Tuning a nanobody against an actinomycete acid phosphatase

The target, an acid phosphatase from Actinomycetes: MPRLLPAALTALALIVPAPPATAAQTRKLPSESVWLADVHADMVGSRAFLADRVASAVAGERLAINLDIDNTSLATHYAPQQPVRVVRRFARFAHRHGVAVFFNTGRDDTEAAKMQRLLGKAGFPVDRVCTRHVDEDVVVSKQRCRQSFVDSGFTVVANVGNRSTDFVGSDYERAFRLPSYGNKLS

The starting binder, a nanobody: QVQLVESGGALVQPGGSLRLSCAASGRTSDIINMRWYRQAPGKEREWVAYITVRGSRTLYEDSVKGRFTISRDDARNTVYLQMNSLKPEDTAVYYCAAYLWENFIEISYWGQGTQVTVSS

The two are predicted to dock like this:
């Protein structure tokens, strides 16, 4: 998941041997505490948005949120299987207000039951877990899952995820984009 | 609990047309959407087209957009794929899939596939 490295010296007239090729790939992930602060910042206003959206729902409208799992709901890189607490707070808030909590993951179909168990153990309400087919592109899978949520009668009001593939296409009203640090965080 | 039967696959010349059918039976009232996939020899299966059971939403993979049309006959529980301007790269086994929710997971049922061959 490489990103361009800005550290190159752009104005120098010096002829310097290139460092080993790996130097261009050294963008580092932050500490866990910095990551959690960044996630918290990106979630600012999420519960207020949801409260307002619930209050404005039309009669019979069934609301849902769409949550990514890895490095969004669960701290897969920094503290495997542990909840990302601000996201869990958002999910629990949704649940208390009658909003369905749907998970949408690039993990394949063989992991659906495991993900449901891990999310439950981490304290998430879990109404659905939608997974990727083995031969399916992640972008296609993420769109298919949202289509299926809508096709079953839900309005997907919030989409929370840390990768650009989480947001391609439609079938969500508001995006909450979490950090991936140049796609270093899967 | 859902059975899908595809039909209409054939050998056709480049530029020709075919219409595939996918008849659904069994637990059809729980189906939320239906899709066409295709798999060419030696390649991964790829999504082709999608249609909702309720409403009129359709979506297409970019390489077939404008050439293929998915449609549904509610009375017959049948989904069609009209394929026009066929190219050799459209050669594949075409699969129909139906999606529905069972508890917390989305489940799918698949047909056996129908062969489409585009060659002179």
């Amino acid at each position: 998941m490489p990103r361009l490295l800005p550290a190159a010296l752009t104005a120098l007239a010096l002829i310097v041997p290139a460092p080993p090729a790996t130097a261009a790939q050294t963008r580092k992930l932050p500490s866990e505490s910095v990551w959690l602060a960044d996630v918290h910042a990106d979630m600012v206003g999420s519960r207020a948005f949801l409260a307002d959206r619930v209050a404005s729902a039309v009669a019979g409208e069934r609301l849902a949120i769409n949550l990514d799992i890895d490095n969004t709901s669960l701290a897969t890189h920094y503290a495997p299987q542990q909840p990302v607490r601000v996201v869990r707070r958002f999910a629990r808030f949704a649940h208390r207000h009658g909003v369905a909590v749907f998970f949408n993951t690039g993990r394949d179909d063989t992991e659906a039951a495991k993900m449901q168990r891990l999310l439950g153990k981490a304290g998430f309400p879990v109404d659905r877990v939608c997974t990727r087919h083995v031969d399916e592109d992640v972008v296609v899978s993420k769109q298919r899952c949202r289509q299926s949520f809508v096709d079953s009668g839900f309005t997907v009001v919030a989409n929370v995820g840390n990768r650009s593939t989480d947001f391609v296409g439609s079938d969500y009203e508001r995006a909450f984009r979490l950090p991936s640090y140049g796609n270093k965080l899967s | 609990q859902v059975q899908l039967v595809e039909s209409g696959g054939a050998l056709v010349q480049p530029g020709g047309s075919l219409r595939l059918s996918c008849a659904a039976s069994g637990r059809t009232s729980d189906i939320i959407n239906m899709r066409w996939y295709r798999q060419a020899p030696g390649k991964e299966r790829e999504w082709v087209a999608y249609i909702t059971v309720r409403g009129s939403r359709t979506l297409y993979e970019d390489s077939v957009k404008g050439r293929f049309t998915i449609s549904r006959d509610d009375a017959r529980n049948t989904v069609y794929l009209q394929m026009n301007s066929l190219k050799p790269e459209d050669t594949a086994v075409y699969y129909c899939a139906a999606y529905l929710w069972e508890n917390f997971i989305e489940i799918s049922y698949w047909g056996q596939g129908t062969q489409v061959t585009v060659s002179s």

Residues are numbered sequentially along each chain, without an antibody numbering scheme. Every structure and binding outcome here was computed, and none was measured.

The site combined a helix carrying the target's Arg144, Gln147, Ser148 and Asp151 with a strand running from Arg128 to Cys130. The target's Gln116, His133 and Asp171 lay nearby. The nanobody's first two binding loops, CDR1 and CDR2, met the helix, while CDR3 spanned helix and strand. Below, every replaced residue is the binder's, and its contact partners are the target's.

The first design was p.Phe104Met/p.Glu106Phe, both in CDR3. Phe104 had rested against Ala113, Gln116 and Val129, sharing a backbone hydrogen bond with Val129. Glu106 had a salt bridge to Arg144 and a hydrogen bond to Ser148. Per the model, the pair probably lowered affinity sharply, and no reliable bound structure emerged. Phenylalanine cannot supply glutamate's charge, so a lost salt bridge may have contributed.

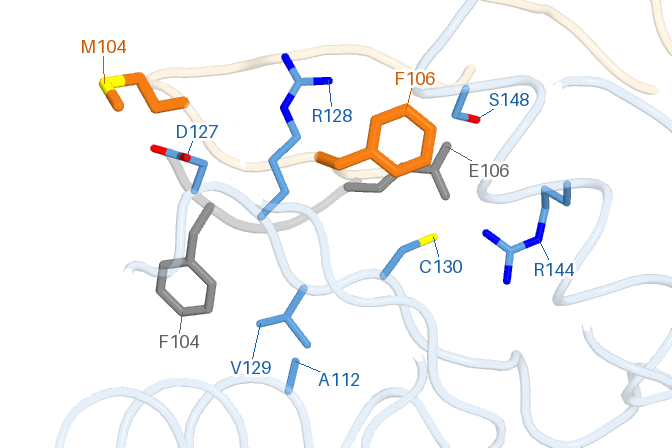
The p.Phe104Met/p.Glu106Phe replacements overlaid on the earlier pose, with old side chains gray, new ones orange, and target residues including Val129, Arg144 and Ser148 blue. In every panel, a dashed line is a polar contact in that particular model; only those that persist from model to model count as bonds in the text.

Design 2, again built on the start, was p.Ile32Lys/p.Phe104Tyr. Ile32 in CDR1 had leaned on Ser148, Asp151 and Ser152, and Phe104 lay beside the target's strand. The predicted effect on binding was strongly detrimental, and the binder's placement was uncertain. Lysine might have paired with Asp151, but partly burying a charge can cost more than it returns.

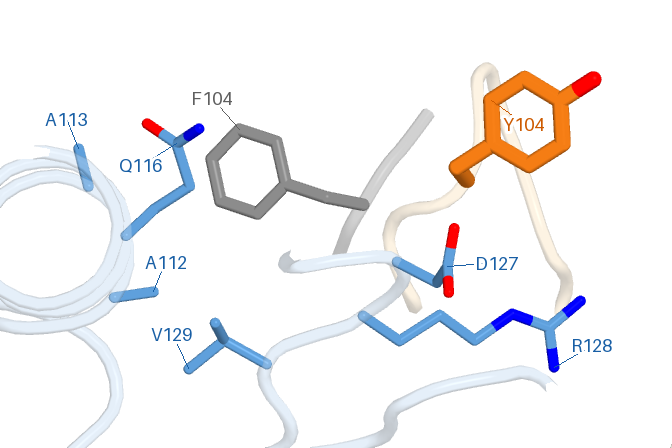
An overlay of p.Phe104Tyr on the earlier pose, near target Ala113, Gln116 and Val129.

Design 3 carried p.Tyr99Gln/p.Phe104Leu. Besides the ring next to Val129, it replaced CDR3's Tyr99, which had hydrogen-bonded to His133 and lain against both His133 and Arg144. With these in place, the binder was expected to bind far worse. No dependable pose was found, though removing two rings together may have thinned the packing.

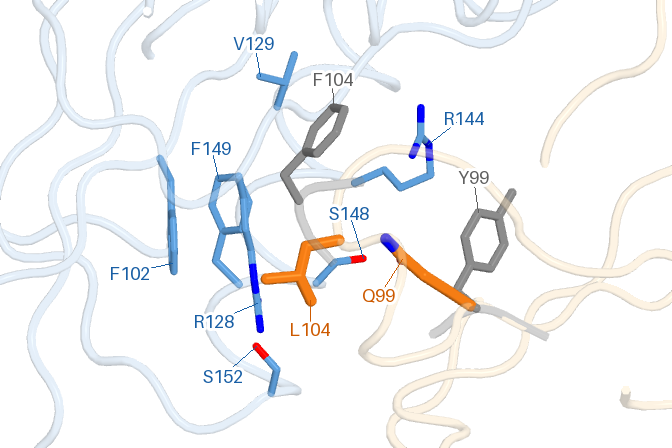
An overlay of p.Tyr99Gln/p.Phe104Leu on the earlier pose, near target Arg128, Val129 and Arg144.

Design 4 changed CDR2 with p.Tyr50Lys/p.Arg57Leu. Tyr50 had contacted Gln147 and hydrogen-bonded to Asp151, while Arg57 formed a salt bridge with Asp171. According to the structural model, the pair greatly decreased binding, leaving the new contacts unresolved. Leucine cannot form a salt bridge and lysine lacks tyrosine's flat face, so either could have been responsible.

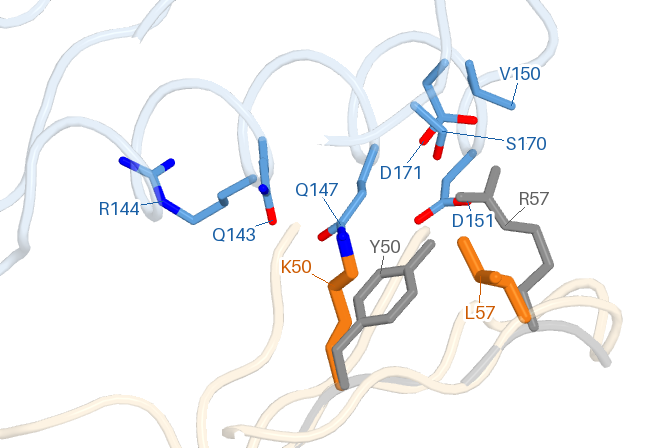
An overlay of p.Tyr50Lys/p.Arg57Leu on the earlier pose, near target Gln147, Asp151 and Asp171.

Design 5, p.Arg57Asp/p.Phe104Leu, altered the partners of the target's Asp171 and Val129. The model indicated that affinity probably fell steeply, and it settled on no clear arrangement. An aspartate facing Asp171 would likely turn attraction into repulsion.

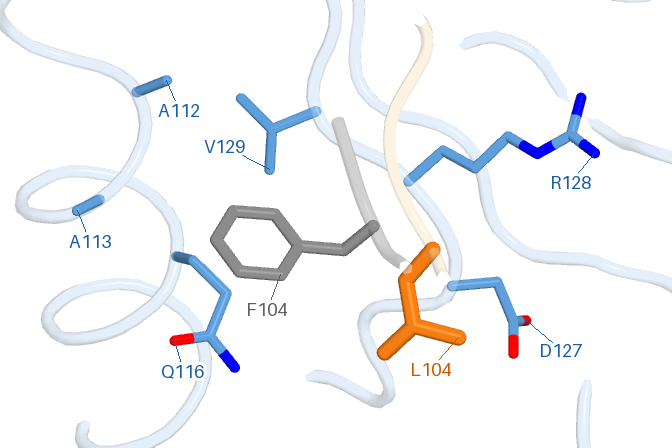
An overlay of p.Phe104Leu on the earlier pose, near target Ala113, Gln116 and Val129.

Design 6 changed the same salt bridge and strand contact with p.Arg57Tyr/p.Phe104Asn. The computed effect was severely detrimental, with no trustworthy pose. Tyrosine offers Asp171 no positive charge, and polar asparagine may have been a poor neighbor for Ala113 and Val129.

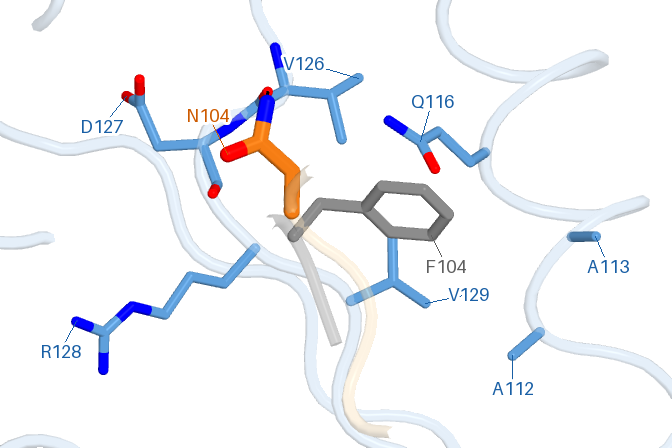
The p.Phe104Asn replacement beside target Ala113, Gln116 and Val129.

Design 7 was p.Arg57Lys/p.Phe104Val, again opposite Asp171 and Val129. With this pair, the modelled binder plausibly bound much worse, and it could not be placed reliably. One replacement preserved charge and the other hydrophobicity, so the contacts offered no clear explanation.

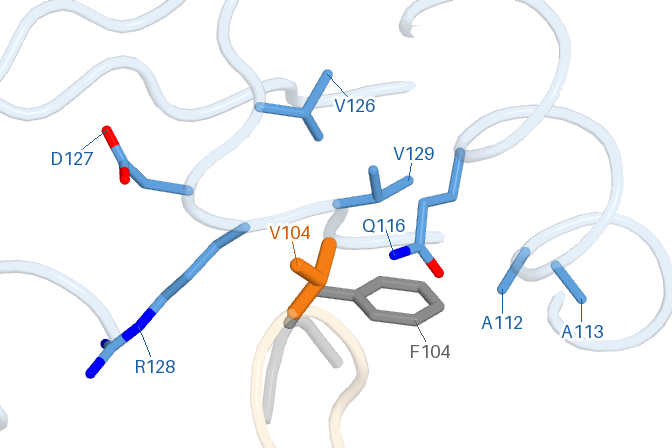
The p.Phe104Val replacement beside target Gln116, Asp127 and Val129.

Design 8, p.Arg57Lys/p.Tyr99Asp, changed the arginine paired with Asp171 and the tyrosine against His133 and Arg144. According to the model, binding decreased greatly. Both side chains became shorter, but without a credible complex the cause remained unclear.

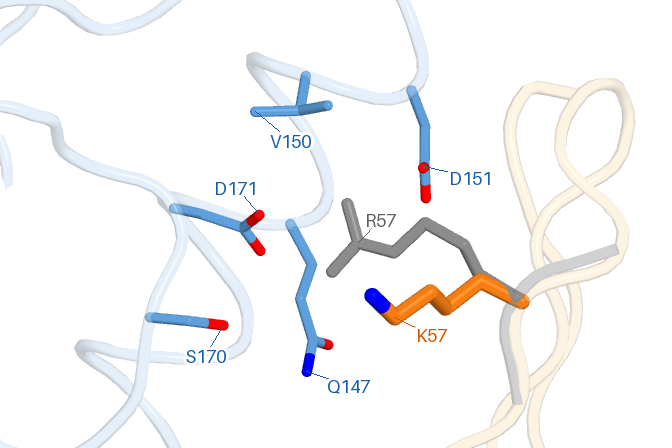
An overlay of p.Arg57Lys on the earlier pose, near target Gln147, Ser170 and Asp171.

Design 9 was p.Arg35Leu/p.Asn103Asp. Arg35 in CDR1 had lain against Arg144 and hydrogen-bonded to Gln147, whereas Asn103 in CDR3 had no consistent partner. Per the model, affinity probably dropped a long way, and no firm pose appeared. Leucine's inability to make side-chain hydrogen bonds was one possible cause.

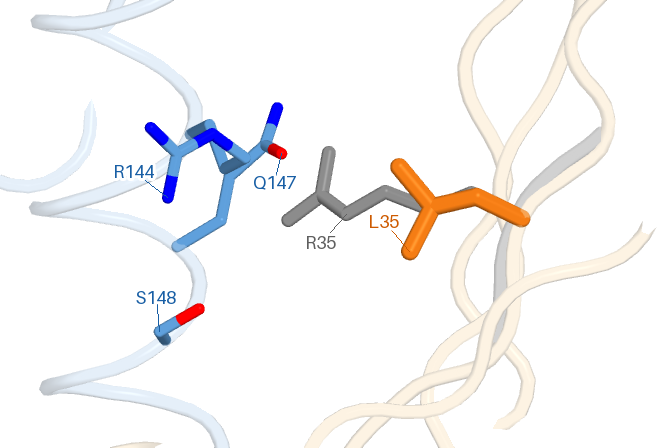
An overlay of p.Arg35Leu on the earlier pose, near target Arg144, Gln147 and Ser148.

Design 10 carried p.Tyr99Asn/p.Trp101Tyr. Tyr99 had met His133 and Arg144, while Trp101 in CDR3 bridged strand and helix, touching Arg128, Cys130, Ser148 and Phe149 and hydrogen-bonding to the Ser148 backbone. The predicted effect was very unfavorable, and the interface was left undefined. Tyrosine may have been too small to cover tryptophan's span.

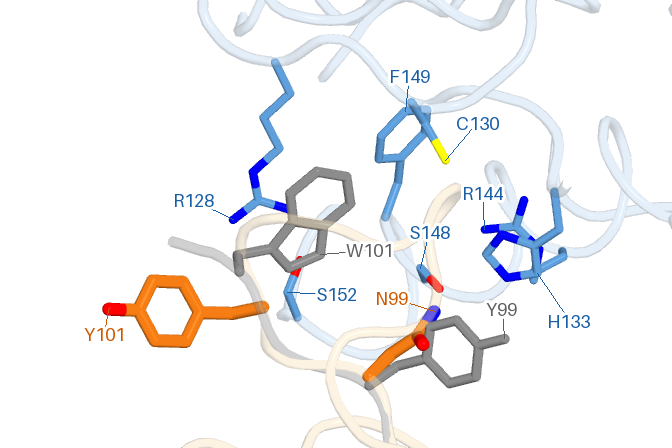
An overlay of p.Tyr99Asn/p.Trp101Tyr on the earlier pose, near target Arg128, Cys130, His133 and Phe149.

Design 11 was p.Tyr99Asp/p.Phe104Val/p.Ile105Leu, all in CDR3. Tyr99 had faced His133 and Phe104 had faced Val129, while Ile105 only grazed Ala112 and Val129. With all three in place, the binder was expected to bind far worse. No convincing pose resulted, and the cost could not be assigned to any one replacement.

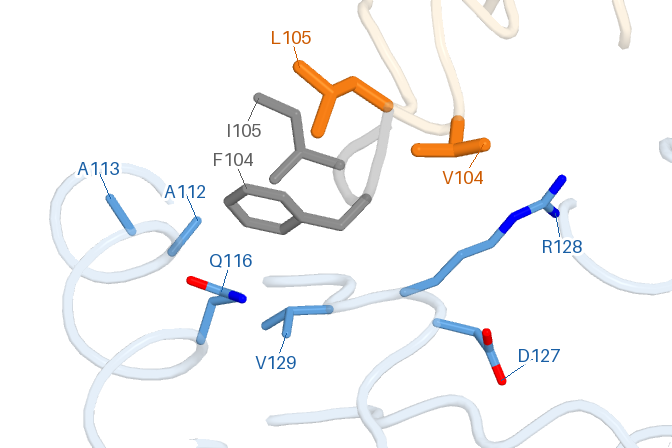
An overlay of p.Phe104Val/p.Ile105Leu on the earlier pose, near target Ala112, Gln116 and Val129.

Design 12, p.Tyr99Gly/p.Ile105Thr, changed the tyrosine against His133 and the isoleucine near Ala112. The structural model showed a large decrease in binding and no settled placement. Glycine may have made CDR3 too flexible. The starting nanobody remained the best design so far.

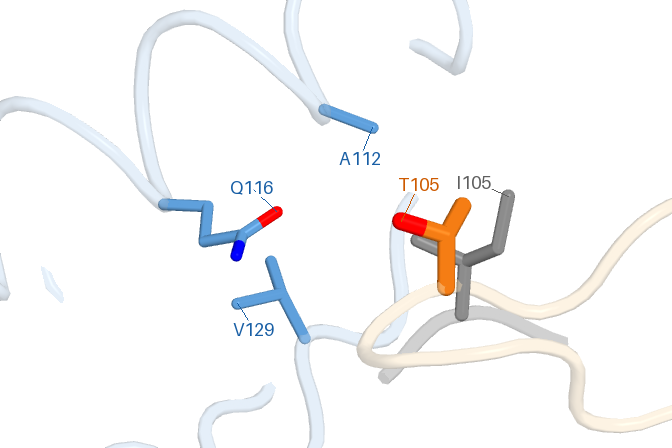
The p.Ile105Thr replacement beside target Ala112, Gln116 and Val129.

Design 13 was p.Asn33Leu/p.Phe104Val. Asn33 in CDR1 had hydrogen-bonded to Ser148 and Asp151, and Phe104 had rested on Ala113, Gln116 and Val129. Per the model, the pair probably boosted affinity greatly, making this the best design so far.

The pose shifted. Leu33 settled against His133 and Arg144, while Val104 met Gln116, Asp127 and Arg128 and kept the backbone bond to Val129. The binder's Arg35 traded its packing against Arg144 for a hydrogen bond to His133 and a salt bridge with Glu136, and Ile32 came away from Ser148 and Asp151. Valine suits an extended backbone, and leucine can cover the nonpolar stem of an arginine. Since Val104 had also appeared in designs 7 and 11, the gain likely depended on Leu33 or on the combination.

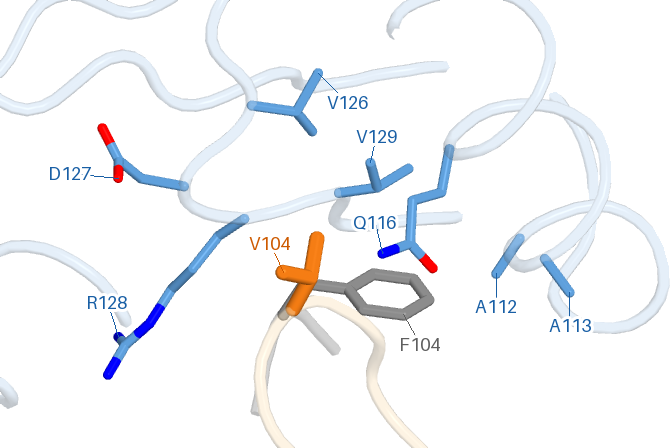
The p.Phe104Val replacement beside target Gln116, Asp127, Arg128 and Val129.

Design 14 added p.Thr52Gln/p.Tyr99Ser to design 13. There, Thr52 in CDR2 had just brushed Asp151, and Tyr99 had leaned on His133. The computed effect was heavily detrimental, so neither was kept. No reliable structure showed why, although the longer glutamine might have crowded the target's helix.

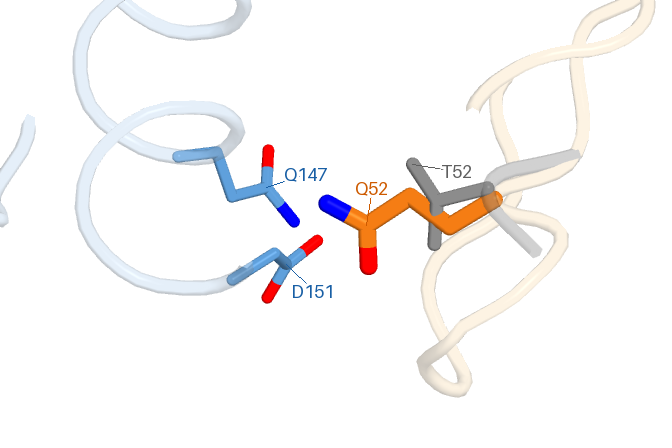
An overlay of p.Thr52Gln on the earlier pose, near target Gln147 and Asp151.

Design 15 added p.Ile32Val/p.Gly55Ser/p.Arg57Lys to design 13. Ile32 had no lasting contact there, Gly55 in CDR2 skimmed Asp151, and Arg57 touched Gln147 and paired with Asp171. With these in place, the modelled binder plausibly bound better, and all three were carried forward.

Ser55 hydrogen-bonded to Asp151 through both side chain and backbone. Lys57 retained arginine's contacts, and Val32 lightly touched the helix. The binder's Arg54 gained a backbone hydrogen bond to Asp151 and Thr52 pressed against the same residue, while Leu33 and Glu106 lost their packing with His133. The extra hydrogen bonds around Asp151 offered the likeliest explanation, though no replacement was tested alone.

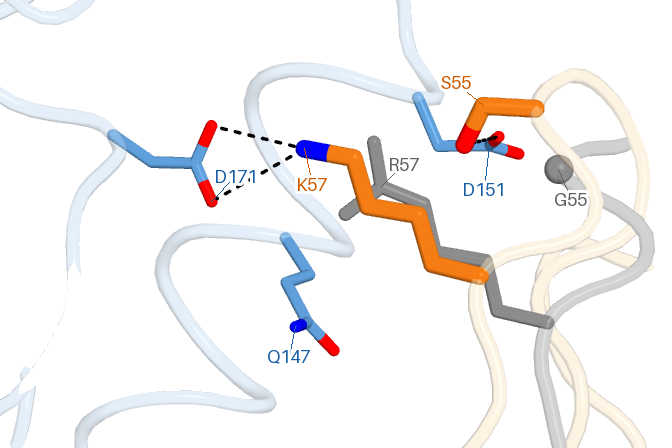
The p.Gly55Ser/p.Arg57Lys replacements beside target Gln147, Asp151 and Asp171.

Design 16 added p.Thr52Gly/p.Ile105Leu to design 15, where Thr52 lay against Asp151 and Ile105 against Ala112 and Gln116. According to the structural model, binding decreased sharply, with no dependable pose, and the pair was dropped. Leucine branches differently from isoleucine and may have fitted that surface less well.

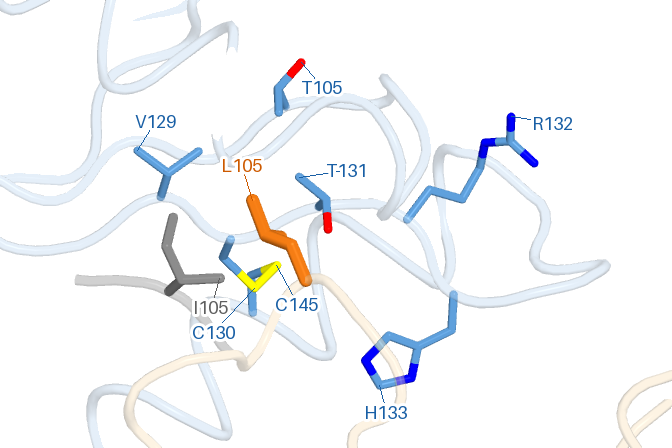
An overlay of p.Ile105Leu on the earlier pose, with target Val129, Cys130 and His133.

Design 17 added p.Thr52Gly/p.Tyr99Asp to design 15, replacing side chains that rested on Asp151 and His133, respectively. Per the model, the pair probably raised affinity, and this became the best design so far.

Gly52 only grazed Gln147 and Asp151, as Asp99 did His133 and Arg144. However, the binder's Val32 now nestled against Asp151 and Ser152, and Leu33 against Gln147. Its Arg35 lost the Glu136 salt bridge but also escaped the nearby positive charge of Arg144. Smaller side chains may have let CDR1 sit closer, with Asp99 tempering the local positive charge. Both replacements had appeared in poorer designs, suggesting that their value depended on their neighbors.

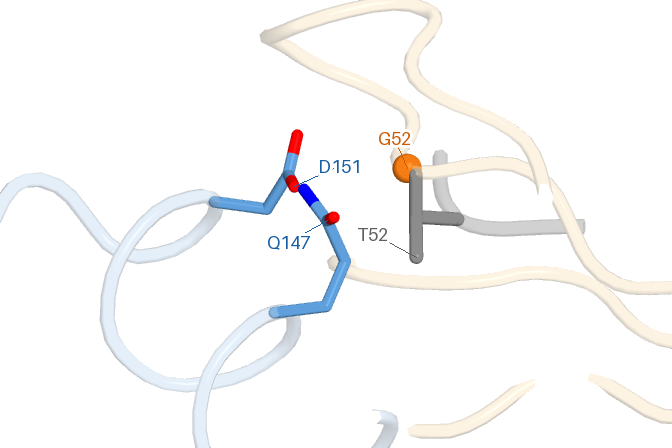
The p.Thr52Gly replacement beside target Gln147 and Asp151.

Design 18 added p.Arg35Glu/p.Asn103Ser to design 17. Arg35 had lain against His133 and hydrogen-bonded to it, while Asn103 brushed Asp127 and Arg128. The predicted effect was strongly detrimental, no clear complex formed, and neither replacement was kept. Glutamate may have been repelled by the target's Glu136 or the binder's own Asp99.

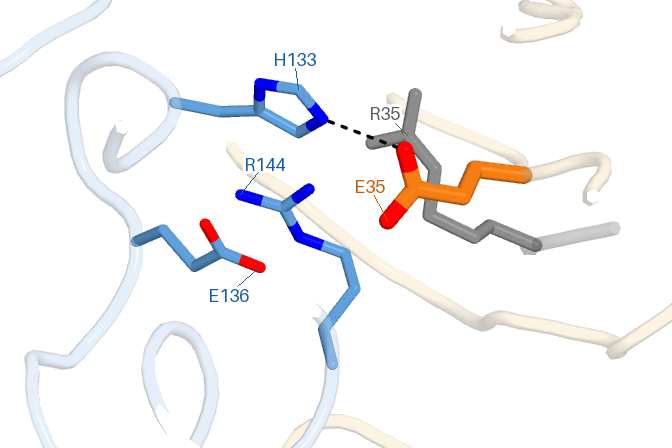
The p.Arg35Glu replacement beside target His133, Glu136 and Arg144.

The best design overall was design 17, predicted to bind far better than the start and modelled with a confident interface. It carried p.Ile32Val/p.Asn33Leu/p.Thr52Gly/p.Gly55Ser/p.Arg57Lys/p.Tyr99Asp/p.Phe104Val.

Its sequence: QVQLVESGGALVQPGGSLRLSCAASGRTSDIVLMRWYRQAPGKEREWVAYIGVRSSKTLYEDSVKGRFTISRDDARNTVYLQMNSLKPEDTAVYYCAADLWENVIEISYWGQGTQVTVSS

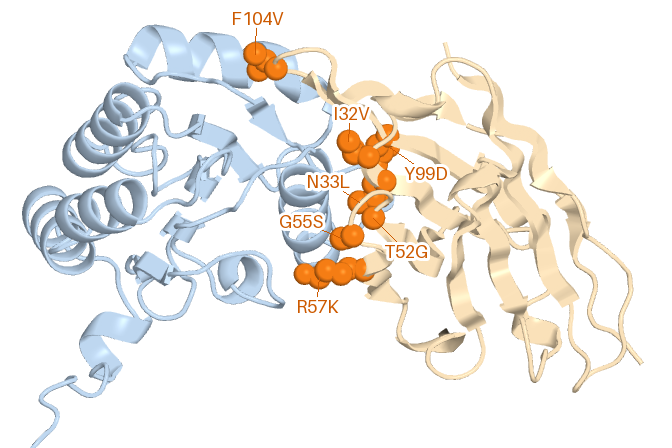
The whole final complex, with the target pale blue, the binder pale orange, and side chains that differ from the start as orange spheres.

Along the target's helix, the predictions favored nonpolar packing alongside hydrogen bonds. The binder's Val32, Leu33 and Tyr50 supplied the packing, next to a small Gly52. Ser55 and the backbone of residues 53 to 55 gathered around the target's Asp151. Charges were matched with a positive residue at binder position 57 for Asp171, Glu106 for Arg144, and framework Arg45 for Asp135, while Arg35 hydrogen-bonded to His133.

At the target's strand, the predictions favored a broad aromatic Trp101 reaching across to Phe149, a compact Val104 sharing a backbone bond with Val129, and Ile105 against nearby Ala112. They disfavored designs that removed the charge at binder positions 35, 57 or 106 or replaced Tyr50, Trp101 or Ile105, although those changes always came with others. Val104, Gly52, Lys57 and Asp99 each appeared in both predicted gains and predicted losses, so the model favored them only in particular combinations.